Designing a minibinder against a Streptomyces response regulator

The target is a DNA-binding NarL/FixJ family response regulator from Streptomyces.

Target sequence: MRYTPHAVRLIAEGESLLFPAWVRQLAAEYGDTGGNRAARAVLERAQLTEREAEVLRLMARGLSNAEIAARLVVGTETVKSHVSAVLSKLGARDRTQAVIAAYESGFVAPG

Starting minibinder: SEAEVEREVERRLASIARHLRRFLRRIIPRIRARVSPAEAEAKVAEIHRNLAVLIEEAREELRRELRAEWRRQQ

This is the structural model for those sequences.
């Protein structure tokens, strides 16, 4: 997989999403003031398990489900279950929404 | 087929673009509140230029990935 500063990393079936640095920096820069307290509150209310939080961090860094499974030494079906749980707990309709929320809340660094 | 690849490319691209535009609608007022009007105008113009580039690069990346996946399934 190749990345450019202006590209989105995408894999067939939509299992990976990495926004370019300028998007991530905007989310982080304007996400920790009073206007983005809602994003932090959503993360706090979600009560992600330690494993789910780890999965969300890897999702936000652009890893596919297969890459996450390899990193965590679990099956891809286990990762899919974690991803589904993360989306449900965040109230996110899809991976794009969850990844944006992770950056807006400051859950992950933009770099 | 090539037609199926293009439909899926546009479907995924539309979703990504929709979320990014919604996000930027939230961010732009915050930029305007923190910098001068001239600085805000320049930053907003740059954001729109960067978005256009992102969309075209994402389209090409999606096209490459989905064509590769389609060939593996043949």
């Amino acid at each position: 997989m190749r990345y450019t500063p202006h590209a989105v990393r995408l894999i067939a079936e939509g299992e990976s999403l990495l926004f370019p640095a300028w998007v991530r920096q905007l989310a982080a820069e304007y996400g920790d003031t009073g206007g983005n307290r809602a994003a932090r509150a959503v993360l706090e209310r979600a009560q992600l398990t330690e494993r789910e939080a780890e999965v969300l961090r890897l999702m936000a860094r652009g890893l596919s489900n297969a890459e996450i499974a390899a990193r965590l030494v679990v099956g891809t079906e286990t990762v899919k279950s974690h991803v589904s749980a993360v989306l449900s707990k965040l109230g996110a309709r899809d991976r794009t929404q969850a990844v944006i929320a992770a950056y807006e809340s400051g859950f992950v660094a933009p770099g | 087929s090539e037609a199926e690849v293009e439909r899926e490319v546009e479907r995924r691209l539309a979703s990504i673009a929709r979320h990014l535009r919604r996000f930027l609608r939230r961010i732009i007022p915050r930029i305007r509140a923190r910098v001068s009007p001239a600085e805000a105008e320049a930053k907003v113009a740059e954001i729109h230029r960067n978005l256009a580039v992102l969309i075209e690069e994402a389209r090409e990346e999606l096209r490459r990935e989905l064509r590769a996946e389609w060939r593996r399934q043949q």

Every structure described here, and every gain or loss in binding, is a computational estimate rather than a measurement.

Trial 1. What happens when the starting binder takes Arg12→Tyr, Ser15→Tyr, Leu54→Tyr and Glu57→Lys?

Result: Computed binding goes down, and the complex cannot be modelled reliably. In the starting design, Arg12 hydrogen-bonds to the backbone of target Ile11, while Leu54 rests against target Val8, Pro20 and Trp22. A tyrosine may be too bulky there, but no single substitution can be blamed. The starting sequence remains the working design.

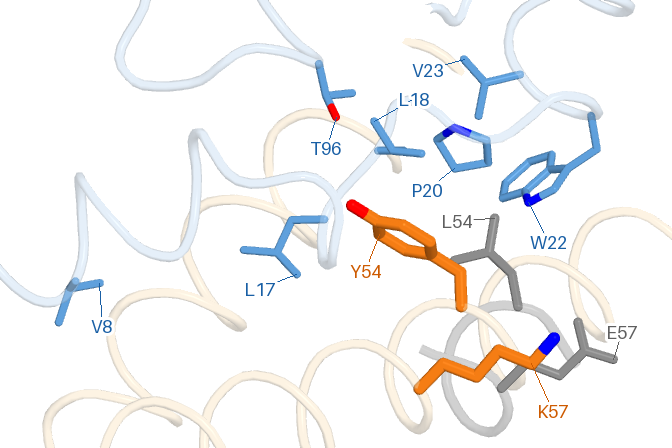
Leu54→Tyr and Glu57→Lys near target Val8, Pro20 and Trp22, with old side chains gray, new ones orange and target residues blue. Each close-up shows one of several predicted models, with close polar atoms joined by dashes; the text follows the consensus of the predictions, so the two can differ.

Trial 2. How does the binder respond to Arg18→Glu, Arg30→Phe and Arg34→His?

Result: The set is predicted to be strongly deleterious and is dropped. Arg30 and Arg34 both lie against target Tyr30, hydrogen-bonding to the target backbone at Tyr30 and Glu29 respectively. The variant has no dependable pose, perhaps because neither ring matches arginine's long, flexible reach.

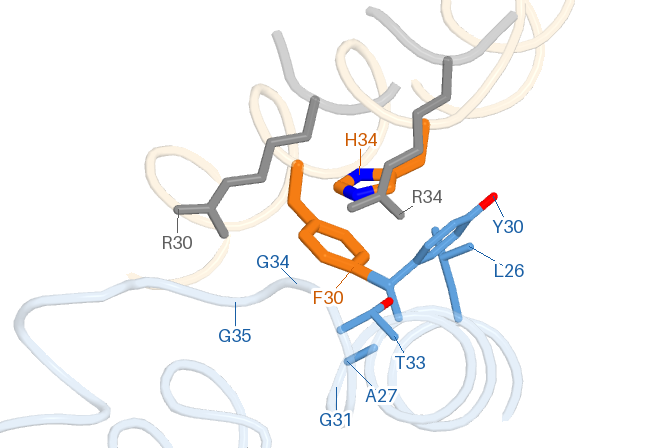
Arg30→Phe and Arg34→His beside target Tyr30, Gly31 and Thr33.

Trial 3. What is the effect of Arg12→Phe, Leu24→Phe, Arg26→His and Glu57→Ala?

Result: Computed binding falls sharply, leaving the binder's placement uncertain and the working design unchanged. Arg26 forms a salt bridge with target Glu104, which a shorter, mostly uncharged histidine is unlikely to keep. The side chains of binder Arg12 and Glu57, which hydrogen-bond to the target backbone, go too.

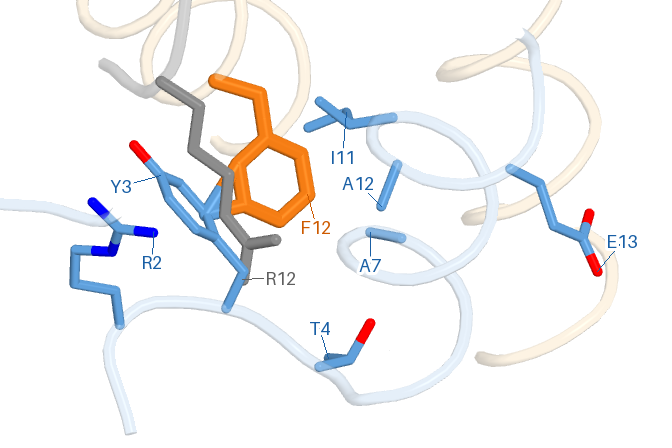
Arg12→Phe near target Ile11, Ala12 and Glu13.

Trial 4. What if Arg12→Phe comes with Arg26→Lys and Arg34→Ile?

Result: These are also predicted to be highly deleterious, and no convincing complex emerges. Lysine preserves the charge facing target Glu104, but phenylalanine and isoleucine cannot supply side-chain hydrogen bonds to target Ile11 and Glu29. Whether lysine alone would be tolerated stays open, and the set is discarded.

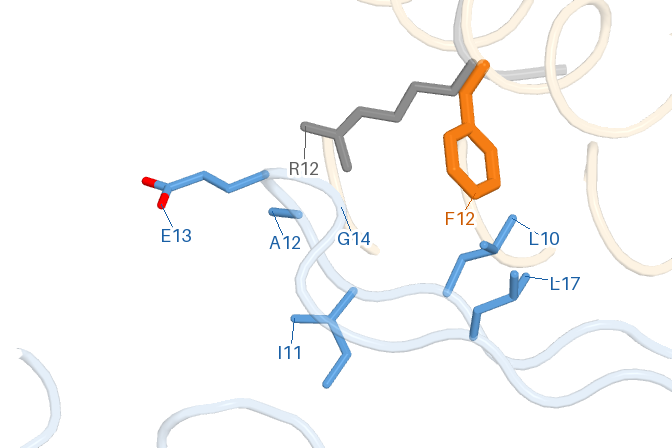
Arg12→Phe near target Leu10, Ile11 and Ala12, with the variant laid onto the working design's pose.

Trial 5. How do Leu20→Arg, Asn50→Gln, Glu57→Phe and Ala58→Phe fare?

Result: Computed binding drops steeply, with no trustworthy pose, so none is kept. Leu20 sits against target Phe19 and Val23, a greasy surface that probably suits a charge poorly. Binder Asn50 touches target Trp22, and Ala58 lies against target Val8, where a ring may not fit.

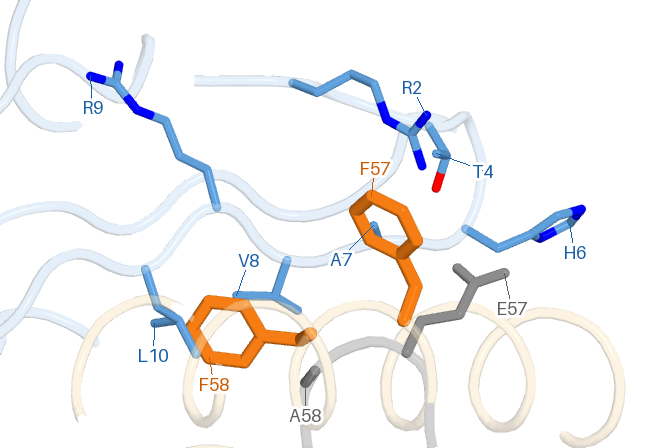
Glu57→Phe and Ala58→Phe near target His6, Ala7 and Val8, overlaid on the working design's pose.

Trial 6. What follows from Ser15→Arg, His19→Asn, Arg22→Glu and Glu61→Ala?

Result: The combination is predicted to be beneficial and becomes the working design. Arg22 had no steady partner, whereas Glu22 forms a salt bridge with target Arg93. Asn19 keeps histidine's hydrogen bond to target Asp94 and adds one to Arg93, though it no longer lies against Gln97. Binder Arg15 and Ala61 only graze the target, so better pairing around target Arg93 is a plausible explanation.

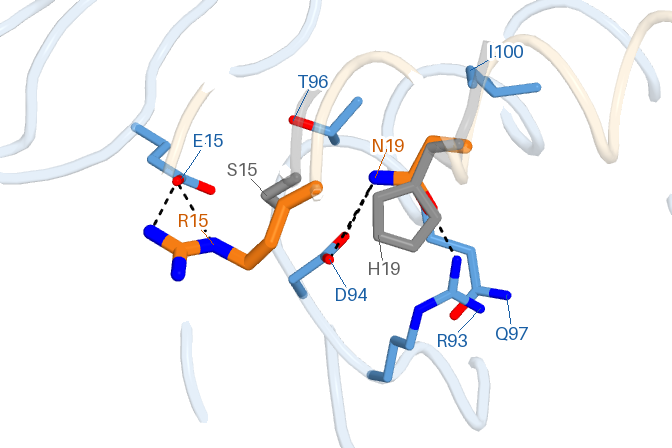
His19→Asn and Ser15→Arg with target Glu15, Arg93, Asp94 and Thr96.

Trial 7. What do Arg18→Phe, Glu22→Ile, Glu57→Asp and Leu62→Ile do to this design?

Result: Computed binding goes down, and the set is left behind. Phe18 removes a positive charge near target Arg93, but Ile22 gives up the salt bridge to that residue. The shorter Asp57 loses touch with target His6, and Ile62 only brushes target Leu10. These losses seem to outweigh any relief from repulsion.

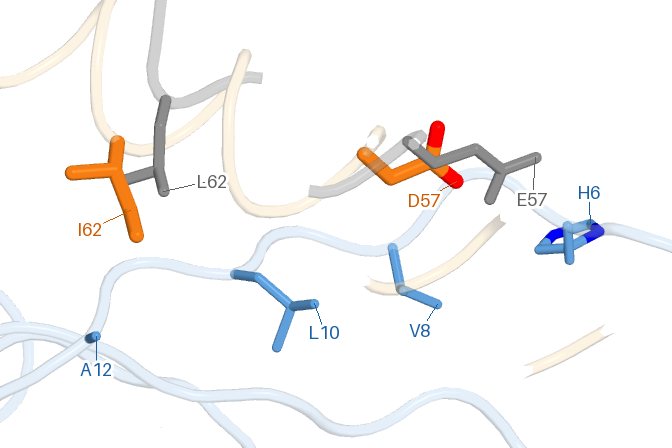
Glu57→Asp and Leu62→Ile near target His6, Val8 and Leu10.

Trial 8. Where do Asn19→Gln, Leu20→Phe, Asn50→Pro and Glu57→His lead?

Result: A large loss of binding is predicted, and the working design stands. With no reliable pose, the causes are conjecture. Glutamine may misplace the amide that bonds to target Arg93 and Asp94, phenylalanine may crowd target Phe19 and Val23, and proline could distort the binder's second helix beside target Trp22.

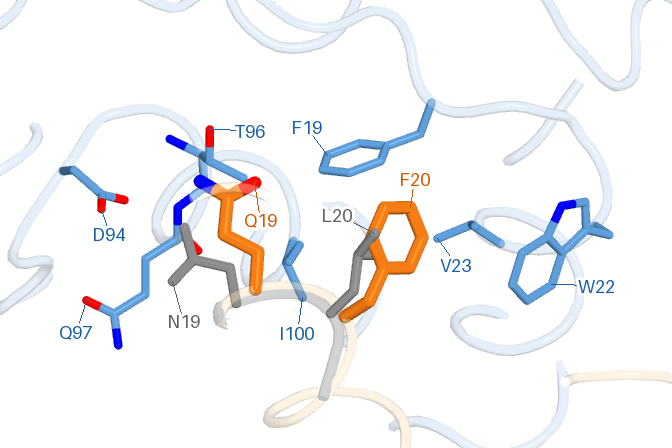
Asn19→Gln and Leu20→Phe near target Phe19, Val23 and Asp94, superimposed on the working design's pose.

Trial 9. What comes of Arg12→Met, Ile16→Arg, Arg34→Glu and Arg72→Met?

Result: The set is predicted to be very deleterious and is rejected, its binding mode unresolved. It puts a charge where Ile16 meets hydrophobic target Leu10. It also reverses the charge of Arg34, and glutamate cannot donate that residue's hydrogen bond to the backbone of target Glu29. Either could contribute.

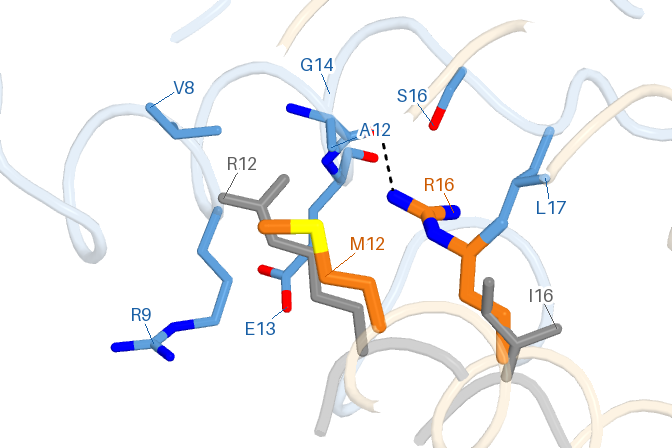
Ile16→Arg and Arg12→Met near target Val8, Ala12 and Leu17.

Trial 10. How does the binder take Arg12→Asn, Arg18→Lys, Ile31→Val and Leu51→Val?

Result: Computed binding is far lower and no pose is dependable, so the working design stays. Arg12 now lies against target Glu15, Ile31 against target Tyr30, and Leu51 at the edge of target Trp22. Every replacement is smaller, and several modest losses of contact may add up.

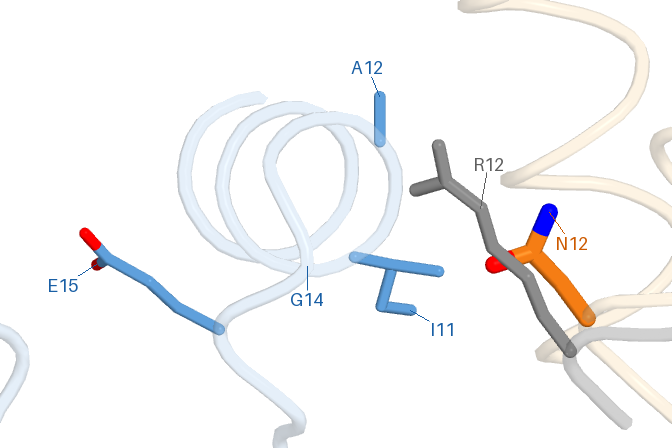
Arg12→Asn near target Ile11, Ala12 and Glu15.

Trial 11. What about Asn19→Arg, Glu22→Pro, Glu57→Arg and Glu65→Arg?

Result: They are predicted to be severely deleterious and are set aside. The model cannot place the binder with confidence. Pro22 removes the acid paired with target Arg93 and may bend the first helix, while Arg19 would bring a like charge toward that same target arginine.

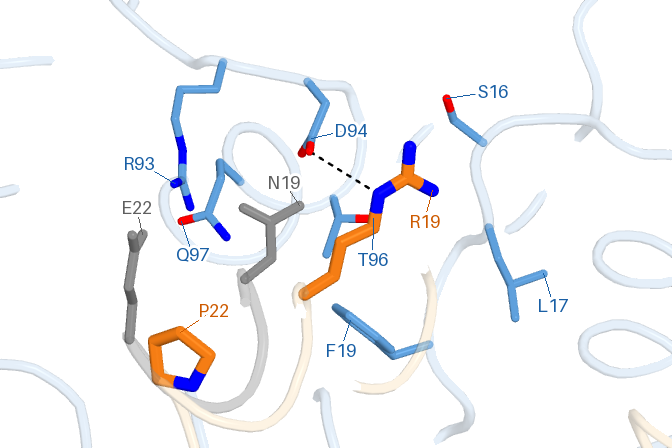
Asn19→Arg and Glu22→Pro near target Arg93, Asp94 and Thr96.

Trial 12. What happens with Ile16→His, Leu54→Glu and Ala58→Gly?

Result: Computed binding goes up markedly, and this becomes the working design. The binder shifts on the target. Where Ile16 touched target Leu10, His16 rests against target Leu17 and Thr96 and hydrogen-bonds to the threonine. Glu54 keeps leucine's contact with target Pro20 but not Trp22, and Gly58 just grazes target Leu17.

Elsewhere, binder Arg15 gains a salt bridge with target Asp94 and Leu20 reaches target Pro20 and Thr96, while Asn19 loses its hydrogen bonds. The gain probably reflects this whole new fit and cannot be assigned to one substitution.

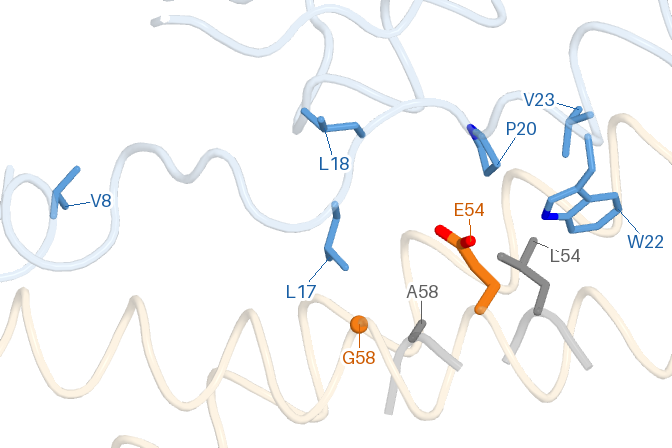
Leu54→Glu and Ala58→Gly near target Leu17, Pro20 and Trp22.

Trial 13. How do Leu24→Ile, Arg34→Ile, Asn50→Asp and Leu51→Glu affect binding?

Result: Computed binding plunges, no credible pose is found, and the set is dropped. Binder Leu24, Asn50 and Leu51 all press against target Trp22, and adding two acids around its largely nonpolar ring is likely to be costly. Ile34 also forfeits the hydrogen bond to the backbone of target Glu29.

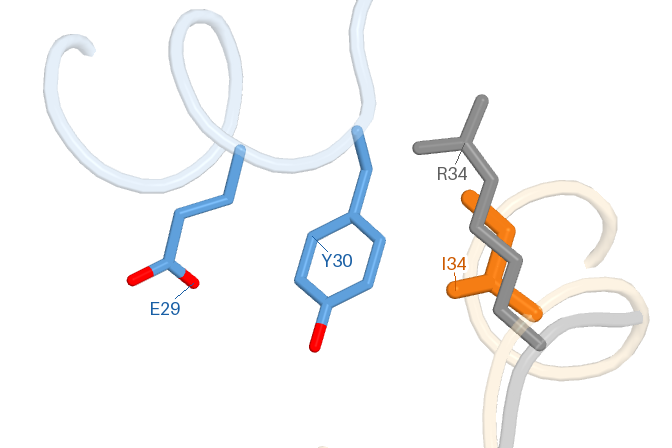
Arg34→Ile beside target Glu29 and Tyr30, placed on the working design's pose.

Trial 14. What changes with Arg15→Thr, Ala61→Lys and Glu65→Arg?

Result: The trio is predicted to be strongly deleterious and is not kept. Thr15 loses the salt bridge to target Asp94. Glu65 had hydrogen-bonded to the backbone of target Glu15 and Ser16 and to the serine side chain, and Arg65 trades these for a salt bridge with Glu15. Lys61 touches target Leu17 but lacks Ala61's backbone bond to Ser16. The new contacts appear to be poor compensation.

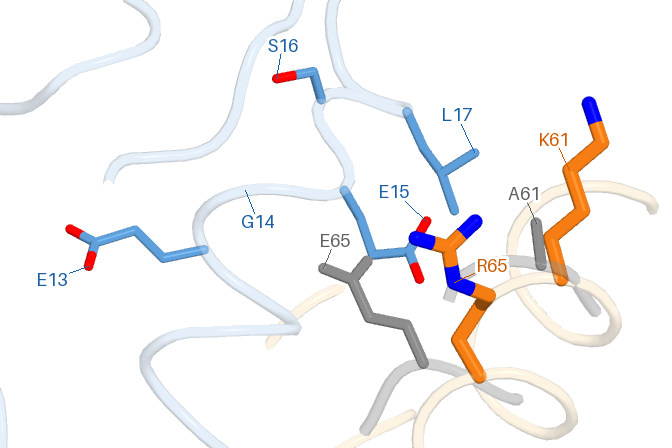
Glu65→Arg and Ala61→Lys along target Glu15, Ser16 and Leu17.

Trial 15. What do His16→Tyr, Arg26→His, Glu54→Val and Glu69→Leu bring?

Result: Computed binding goes down, so the working design is retained. Tyr16 still lies against target Leu17 and Thr96, but its hydrogen bond moves from Thr96 to the backbone of target Leu18. His26 loses the salt bridge with target Glu104. Val54 keeps contact with target Pro20, and Leu69 adds packing against target Ile11 and Ala12, apparently too little to offset the polar changes.

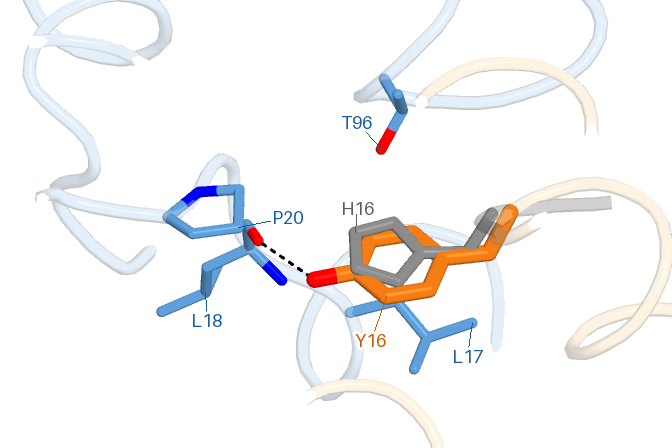
His16→Tyr with target Leu17, Leu18 and Thr96.

Trial 16. What is the outcome of Asn19→Met, Glu65→Asp, Glu69→Tyr and Gln73→Ser?

Result: A steep fall in binding is predicted, and the set is discarded. Met19 finds target Phe19 and Val99, and Tyr69 finds target Ala7 and Leu10, but the binder moves. Its His16 no longer bonds to target Thr96, nor its Arg15 to target Asp94. Asp65 loses hold of the loop around target Ser16, suggesting that reach matters there as well as charge.

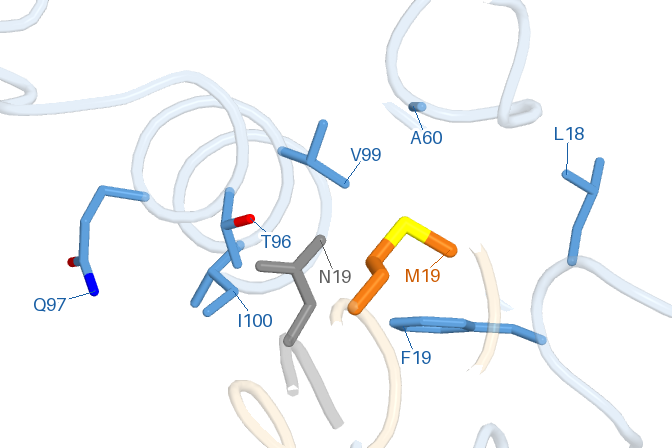
Asn19→Met among target Phe19, Thr96, Val99 and Ile100.

Trial 17. How does the design fare with Arg11→Asn, Lys43→Leu and Glu65→Lys?

Result: Computed binding goes down heavily as the pose shifts, and none is adopted. Binder position 11 has no steady contact either way, and Leu43 only skims the target Tyr30 that lysine lay against. Lys65 loses the hydrogen bonds to target Glu15 and Ser16. Like arginine and aspartate, it seems unable to stand in for glutamate, presumably because this loop suits a long hydrogen-bond acceptor.

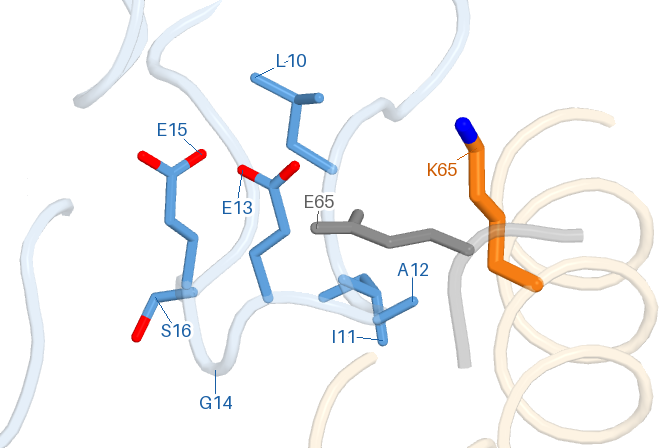
Glu65→Lys near target Ile11, Glu15 and Ser16.

Trial 18. What results from Asn19→His, Arg25→Ala, Ala52→Pro and Ile55→Leu?

Result: These are predicted to be beneficial and enter the working design. Asn19 had been only loosely in touch since trial 12, whereas the restored His19 hydrogen-bonds to target Asp94 and lies against Thr96 and Gln97. Binder Ile47 and Glu54 gain packing and a hydrogen bond, respectively, with target Trp22, although Arg15 loses its salt bridge. His19 is the most visible explanation, but the other three, which make no steady target contact, could act through the binder's shape.

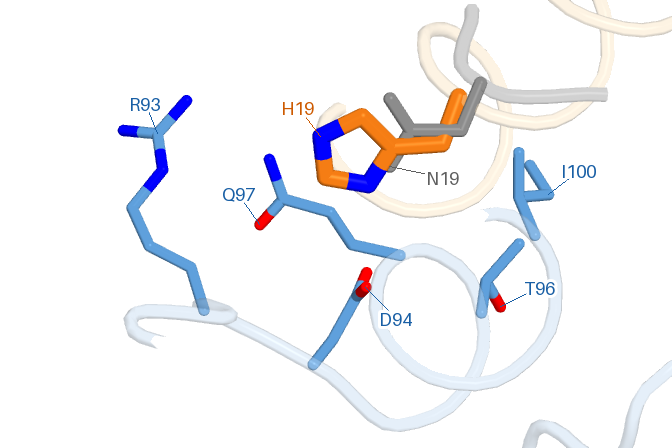
Asn19→His with target Asp94, Thr96 and Gln97.

Trial 19. What happens with Phe23→Leu, Arg30→Met, Glu54→Phe and Ala61→His?

Result: The set is predicted to be highly deleterious, gives no reliable complex and is rejected. Phe23 spans target Phe19, Val23, Ala27, Ile100 and Glu104, a surface leucine probably covers less well. Met30 cannot keep arginine's salt bridge with target Asp32, nor Phe54 the hydrogen bond to target Trp22.

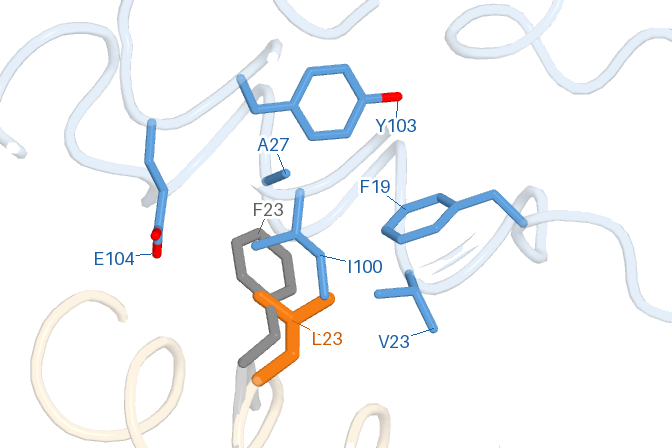
Phe23→Leu near target Phe19, Val23 and Ile100, mapped onto the working design's pose.

The best design overall is that of trial 18, which builds on trials 6 and 12. Its interface is modelled with confidence, and it is predicted to bind far better than the start.

Final sequence: SEAEVEREVERRLARHARHLREFLARIIPRIRARVSPAEAEAKVAEIHRNLPVELEEGREALRRELRAEWRRQQ

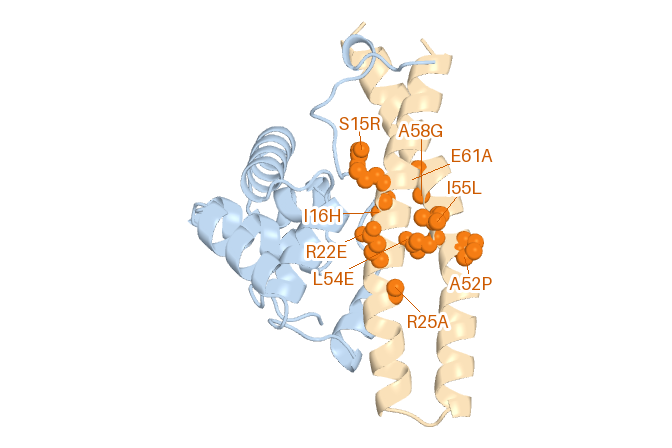
The final complex, with the target pale blue, the binder pale orange and side chains that differ from the start as orange spheres.

What does this target want from a binder? The predictions favor a hydrophobic center, with binder Leu20 and Phe23 covering target Phe19 and Val23. Binder Leu24, Ile47, Asn50 and Leu51 gather around target Trp22, while Ile27, Ile31 and Lys43 meet target Tyr30.

Around that center, they favor polar side chains of the proper length: histidines at binder positions 16 and 19 for target Thr96 and Asp94, and glutamates at 54 and 65 for target Trp22 and Ser16. Arginines at 26 and 30 pair with target Glu104 and Asp32, and those at 12 and 34 reach the target backbone.

The predictions disfavor replacing those arginines, adding charge at binder positions 20, 50 or 51, placing an aromatic ring at 54, and shortening Glu65 or reversing its charge. Extra hydrophobic contact does not appear to repay lost hydrogen bonds and salt bridges. Since every trial changes several residues together, these preferences are inferences about the computed interface.